Student: The target is Protein Mom, from unclassified Haloferuviridae: MTELHLDWCSHDAAKYAVKNWHYSKSMPFGKTLKIGVWENDSFIGSIIYARGASKNIGSPFGLENNVVCELQRVALTNHDTPVSRMLSISRKLLAEKCPKMRCIVSFADTNQDHHGGIYQADNWYFISKTDANRFLSINGEKRHTRSVGKEYGTHSVKKLKNMLGTDDIRYVKSKPKYKYAYPLDNEIRQKLEAMSKPYP

The starting nanobody, numbered sequentially, is: QVQLQESGGGLVQPGGSLRLSCAASGLLIKGAHASWYRQAPGKERELVATTNGSGGSTQYADSVKGRFTISRDNAKNTVSLQMNSLKPEDTAVYYCNLATITRSSFRQYWGQGTQVTVSS

Computed backbone of the complex, before any changes:
């Protein structure tokens, strides 16, 4: 039987896991909380939460930002233990270190084969899917269509080319992401049940 | 004191083969993650192959899949890289890396490198 152990780990250990085993190869920004994962005393990866990653992370839930964090990386090599068990233990570690934490959010990238399967297996609540095509590229600068619409009165590429005197304007396809949330207390659980949508 | 010594590099014609070896002293490789990296002149060091500490799992850079094989021999405390069907693009200094990641520590160890030159 595989012996599973999770504990806090160093930045360098988490970085090693991300560089070797996560598709992004990139450490998340912000204040990270880094957990190592061992099977039979062999390091097999890292689970990384981030605090303060977004100024508005708590507002959809009616919560202050300092009681909501994001699960940003699950960087694992081959393993025997289900990811859902690792995530369950990681939440116990998180609750111990951050007893005021009330909710975890995470985003599944639809371009990856892992578009939410781990969250569904771990009984997370599906909250929303982000829109595609929410951005414009103007002379190489990426701008949100709402921001462009406020500034120029339109986000039509044809109109903007005429107004700005450039042909270097195009829509940027943003790939949709699936937002999941996990409650850390019963009050937030009830709120998430009311907000949730059927798994995609 | 942990030391890694690479050997087996040299000059070889395209299509040829070389076997690199990395001998570790002062540390058992059993349970350590072992990797080969390479660095060509003017380029950043890149991961070539890795074998994890739990055993049985290997990963390769796309540019070497099917041609290179990483292996470990815990009894001899060595990690090897079999390189077949060599191309000029494989020319680089090859470095052995060991990573030990316990509950209380993270350590990486690097060898000094061995030159592989693939030229007609």

Tutor: All structures and binding outcomes here are computed, not measured.

Student: Would you keep the first trial's nanobody replacements, S35D and F106L, or drop them?

Tutor: Drop them; predicted binding suffers. In CDR1, S35 only grazes target Y16, while F106 in CDR3 rests against the target's helical D12, A13 and Y16. The variant has no reliable pose. Losing the aromatic ring could matter, but so could the added charge.

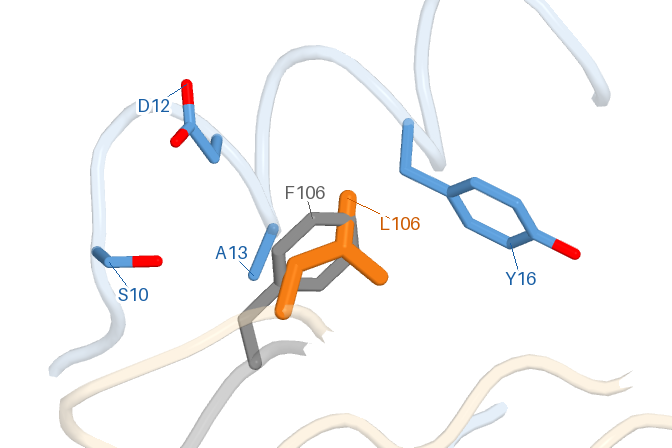
F106L beside target S10, D12, A13 and Y16, with the old side chain gray, the new one orange and target residues blue. These views use one predicted model apiece and draw its polar contacts as dashes; the text counts only contacts that most of the models share.

Student: What do S35A and S57N do to affinity?

Tutor: They leave predicted affinity about the same. A35 gives up a marginal contact. In CDR2, N57 preserves serine's packing and hydrogen bond with target N78 and adds a bond to its backbone, without evident gain. The starting design remains the template, our best so far.

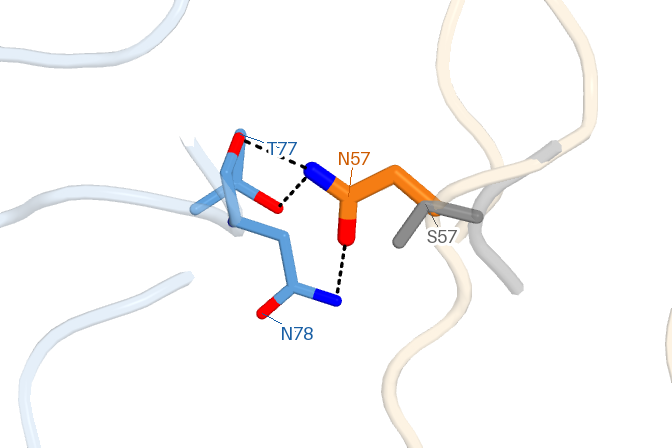
S57N beside target T77 and N78.

Student: Should I prioritize N52S?

Tutor: No particular reason; modelled binding is essentially unchanged. CDR2's N52 just brushes target T77, and serine makes no consistent contact. The binder's S57 switches its hydrogen bond from target N78 to T77, apparently an even trade.

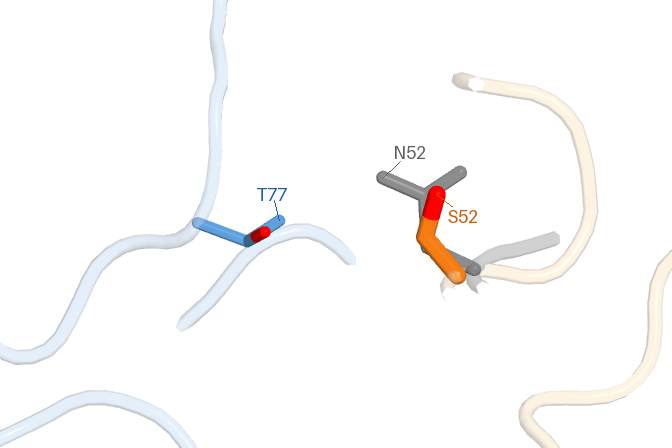
N52S beside target T77.

Student: Do T102A and R103Q make this a better binder?

Tutor: No, a worse one in the predictions, with no dependable pose. In CDR3, T102 hardly meets target W38, but R103 lies against H5 and W38, hydrogen-bonds to H5 and forms a salt bridge with D41. Neutral glutamine cannot make that bridge, though either replacement could be responsible.

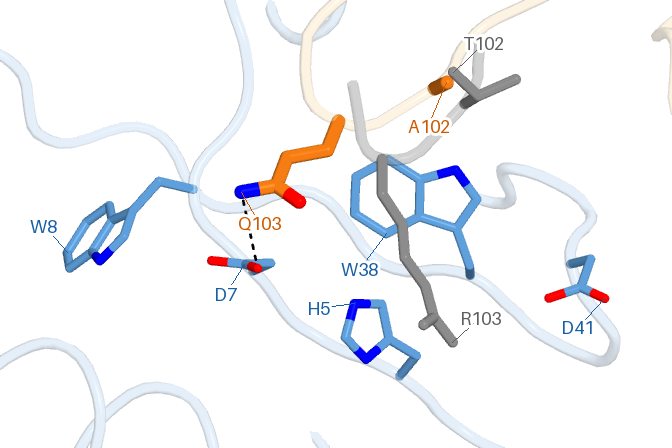
R103Q and T102A beside target H5, D7, W8, W38 and D41.

Student: Would you keep F106K or drop it?

Tutor: Drop it; predicted binding suffers, and the pose becomes uncertain. This trial isolates position 106. Lysine might seem suited to target D12, but a flexible, charged chain probably cannot cover A13 and Y16 as the flat ring does.

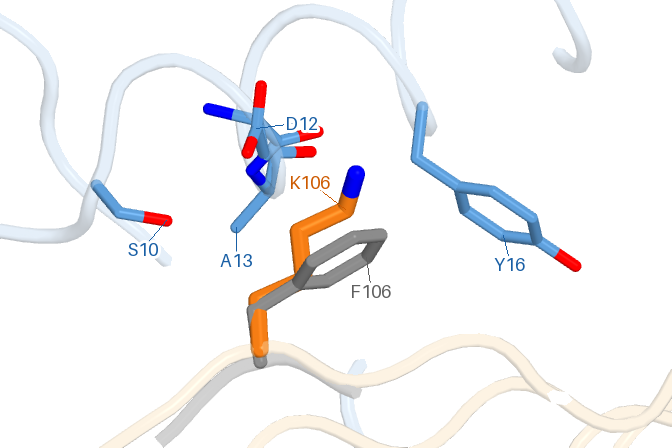
F106K laid onto the template's pose, beside target S10, D12, A13 and Y16.

Student: What does N52H do to affinity?

Tutor: It leaves computed affinity roughly where it is. Histidine sits against target W21 and T77, where asparagine only skims T77, but the binder's S57 loses its hydrogen bond to target N78. The gain and loss may cancel.

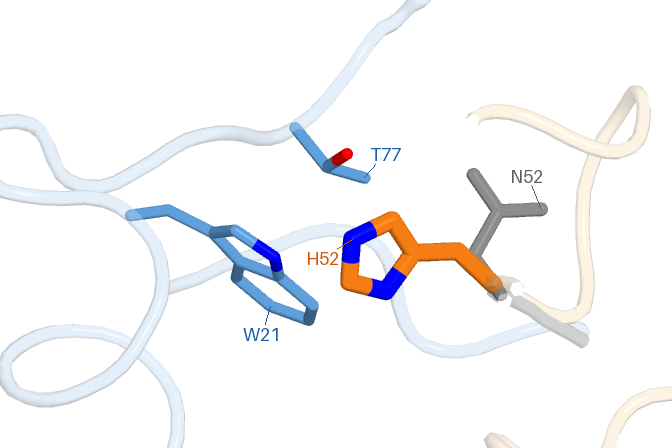
N52H beside target W21 and T77.

Student: Should I prioritize S35F with T102L?

Tutor: No, deprioritize them; predicted binding falls. Both original side chains make only glancing contacts, S35 with target Y16 and T102 with W38. Larger hydrophobic groups may not fit, but without a trustworthy pose that remains a guess.

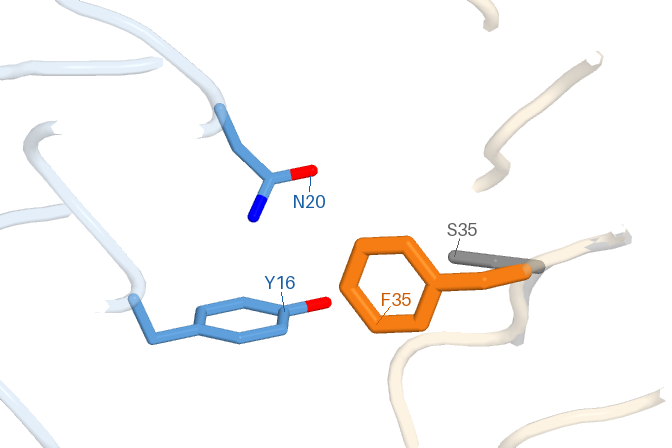
S35F laid onto the template's pose, beside target Y16 and N20.

Student: Do I101L and R103F make a better binder?

Tutor: No, a worse one as modelled, with no convincing pose. CDR3's I101 nestles against target Y16 and F43 while its backbone hydrogen-bonds to W38. Leucine branches differently, and phenylalanine lacks R103's polar interactions. Their effects cannot be separated here.

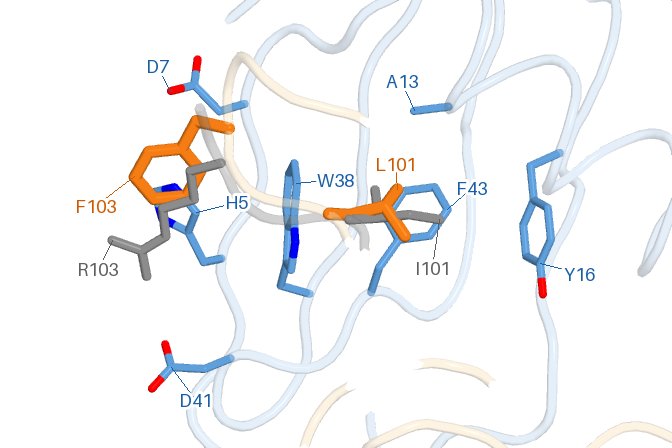
I101L and R103F beside target H5, D7, A13, Y16, W38, D41 and F43.

Student: Would you keep S54N or drop it?

Tutor: Keep it; predicted binding improves. In CDR2, serine scarcely reaches target S42, whereas the longer asparagine packs against it. Binder T50 and N52 gain hydrogen bonds to target N20 and T77 respectively, and binder Q59 settles against target W21, although S57 loses its bond to target N78. The extra reach seems to help seat the loop. This becomes the template.

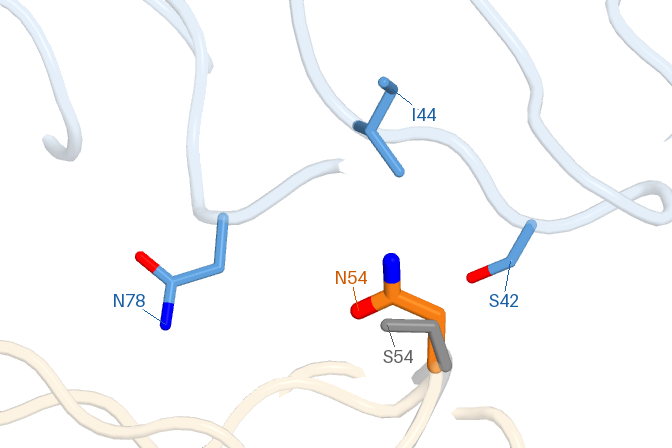
S54N beside target S42, I44 and N78.

Student: What do N52T and F106G do to affinity?

Tutor: They sharply reduce predicted affinity and leave the pose unresolved. The pair removes N52, now bonded to target T77, and the entire side chain covering target D12, A13 and Y16. Given F106K, I suspect the missing ring.

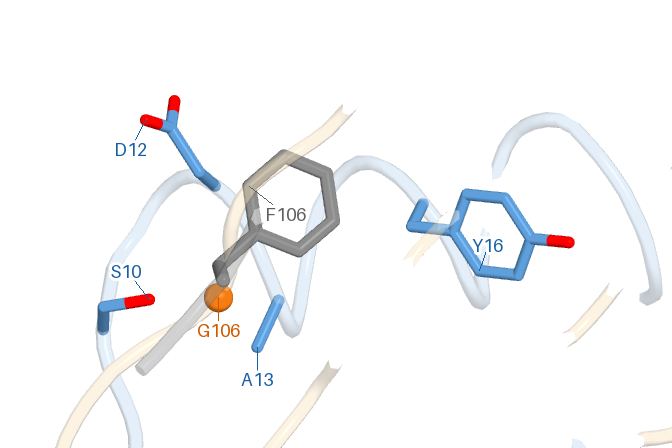
F106G beside target S10, D12, A13 and Y16.

Student: Should I prioritize N54L with F106L?

Tutor: No, deprioritize them; computed binding falls steeply, and no credible pose emerges. Leucine puts a nonpolar group where N54 meets the target's polar S42, and position 106 again loses its ring. Both could contribute.

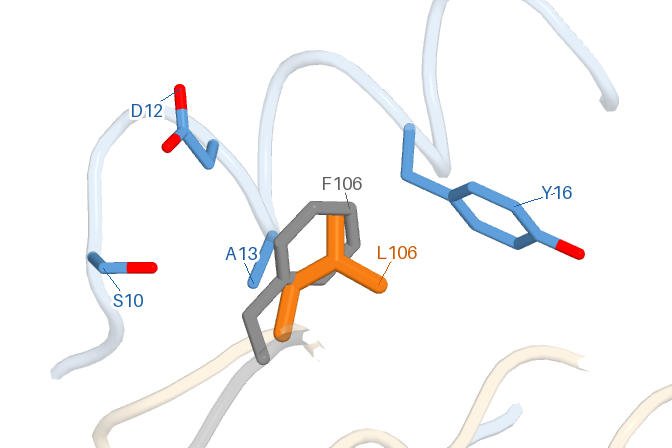
F106L beside target S10, D12, A13 and Y16.

Student: Do H33N and N52T make a better binder?

Tutor: Yes, they are predicted to, and they join the template. In CDR1, N33 retains histidine's hydrogen bond to the backbone of target F43 but sheds its packing on Y16 and W21. T52 trades the bond to target T77 for light contacts with S42, F43, I44 and T77.

Elsewhere, binder Y37 takes over from T50 in bonding to target N20, T50 replaces Q59 against target W21, and G53's backbone bonds to target S42. Smaller side chains may let the loops settle differently, though neither replacement earns credit alone. Since T52 is tolerated here, F106G looks the likelier cause of the earlier drop.

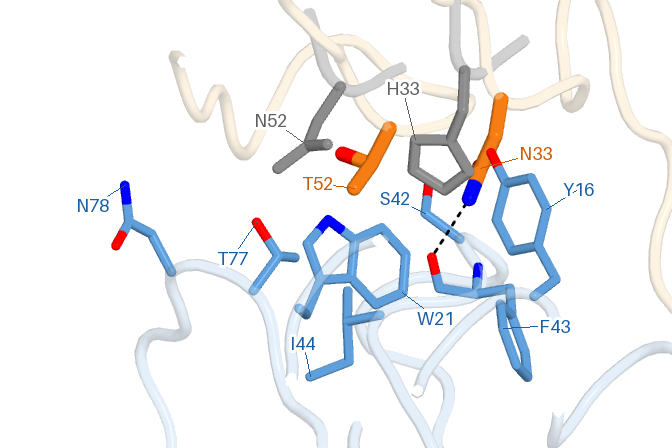
H33N and N52T beside target Y16, W21, S42, F43, I44, T77 and N78.

Student: Would you keep N33G with N97G or drop them?

Tutor: Drop them; modelled binding suffers. G33 loses the hydrogen bond to target F43's backbone and merely grazes Y16, while CDR3's position 97 loses its faint contact with Y16. That bond, shared by histidine and asparagine, is the plausible loss, though two glycines may also loosen the loops.

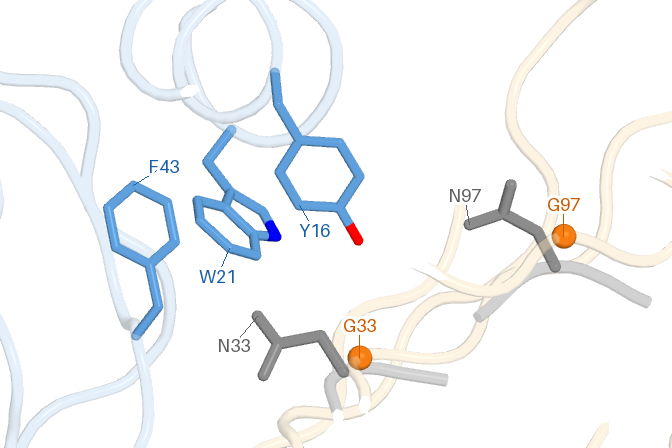
N33G and N97G beside target Y16, W21 and F43.

Student: What do T50G and R103W do to affinity?

Tutor: They leave predicted affinity about level. CDR2's G50 loses threonine's packing on target W21, while binder Q59 gains a hydrogen bond there. In this template R103 forms its salt bridge with target D7; tryptophan keeps only the packing, so the charge appears dispensable.

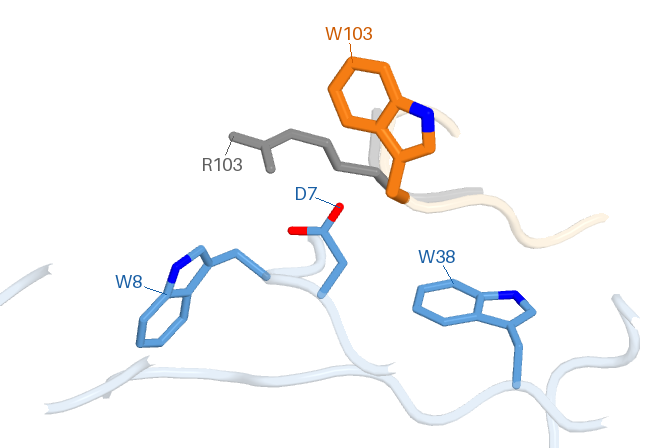
R103W beside target D7, W8 and W38.

Student: Should I prioritize G53A with R103P?

Tutor: Yes, prioritize them; predicted binding rises, making this the template. In CDR2, A53 packs against target S42 in place of glycine's backbone bond. P103 gives up the salt bridge but lies against both target D7 and W38. Binder S57 gains packing on target T77, while binder Y37, T50 and T58 lose interactions with target N20, W21 and N78 respectively. Closer fit or stiffer loops could explain the gain, which belongs to the pair.

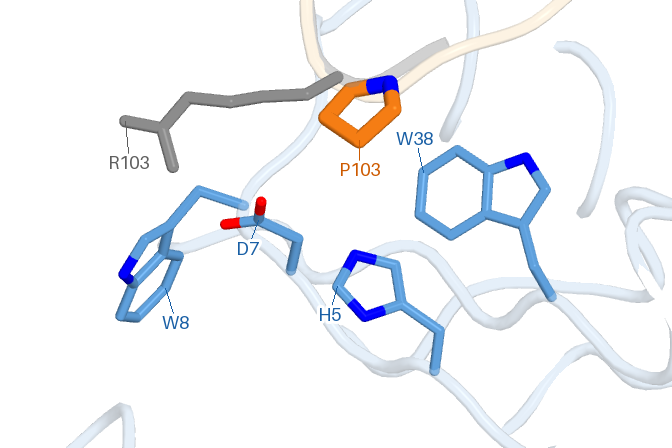
R103P beside target H5, D7, W8 and W38.

Student: Do S35D and I101L make a better binder?

Tutor: No, the prediction is a worse one. D35 goes from serine's slight contacts to hydrogen bonds with target Y16 and N20, plus packing on Y16. L101 keeps isoleucine's interactions and adds target A13. These contacts don't explain the decline, though partly burying a charge might be costly.

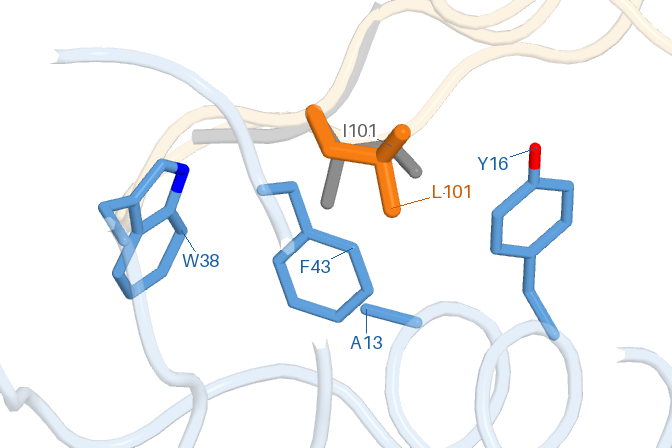
I101L beside target A13, Y16, W38 and F43.

Student: Which design is best overall?

Tutor: The one carrying H33N, N52T, G53A, S54N and R103P. It has a confidently modelled interface and is predicted to bind far better than the start: QVQLQESGGGLVQPGGSLRLSCAASGLLIKGANASWYRQAPGKERELVATTTANGGSTQYADSVKGRFTISRDNAKNTVSLQMNSLKPEDTAVYYCNLATITPSSFRQYWGQGTQVTVSS

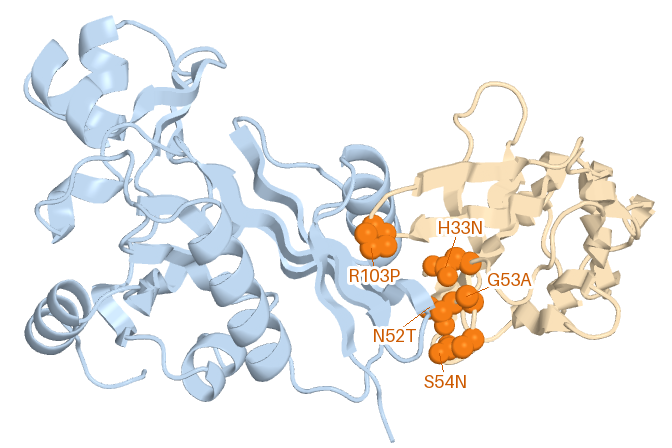
The final complex, with the target pale blue, the binder pale orange and side chains that differ from the start as orange spheres.

Student: What does this target want from a binder?

Tutor: The predictions favor hydrophobic cover from CDR3: A99 on target Y16, F106 across D12, A13 and Y16, and I101 against Y16 and F43, its backbone bonded to W38. Position 103 needs no charge, and compact proline suits target D7 and W38.

They also favor modest polar side chains nearby. In the final model, binder N33 bonds to target F43's backbone, and N54 to S42 and N40's backbone, with the binder's small A53 against S42. Binder S57 and Q59 bond to target T77, S57 also engages N78, and T50 and framework L47 meet target N20. Position 52 tolerates several polar residues.

Above all, avoid replacing F106, since every such variant is predicted to bind worse. On evidence from paired replacements only, keep position 35 small and uncharged, retain isoleucine at 101, and avoid glycine at 33 and leucine at 54.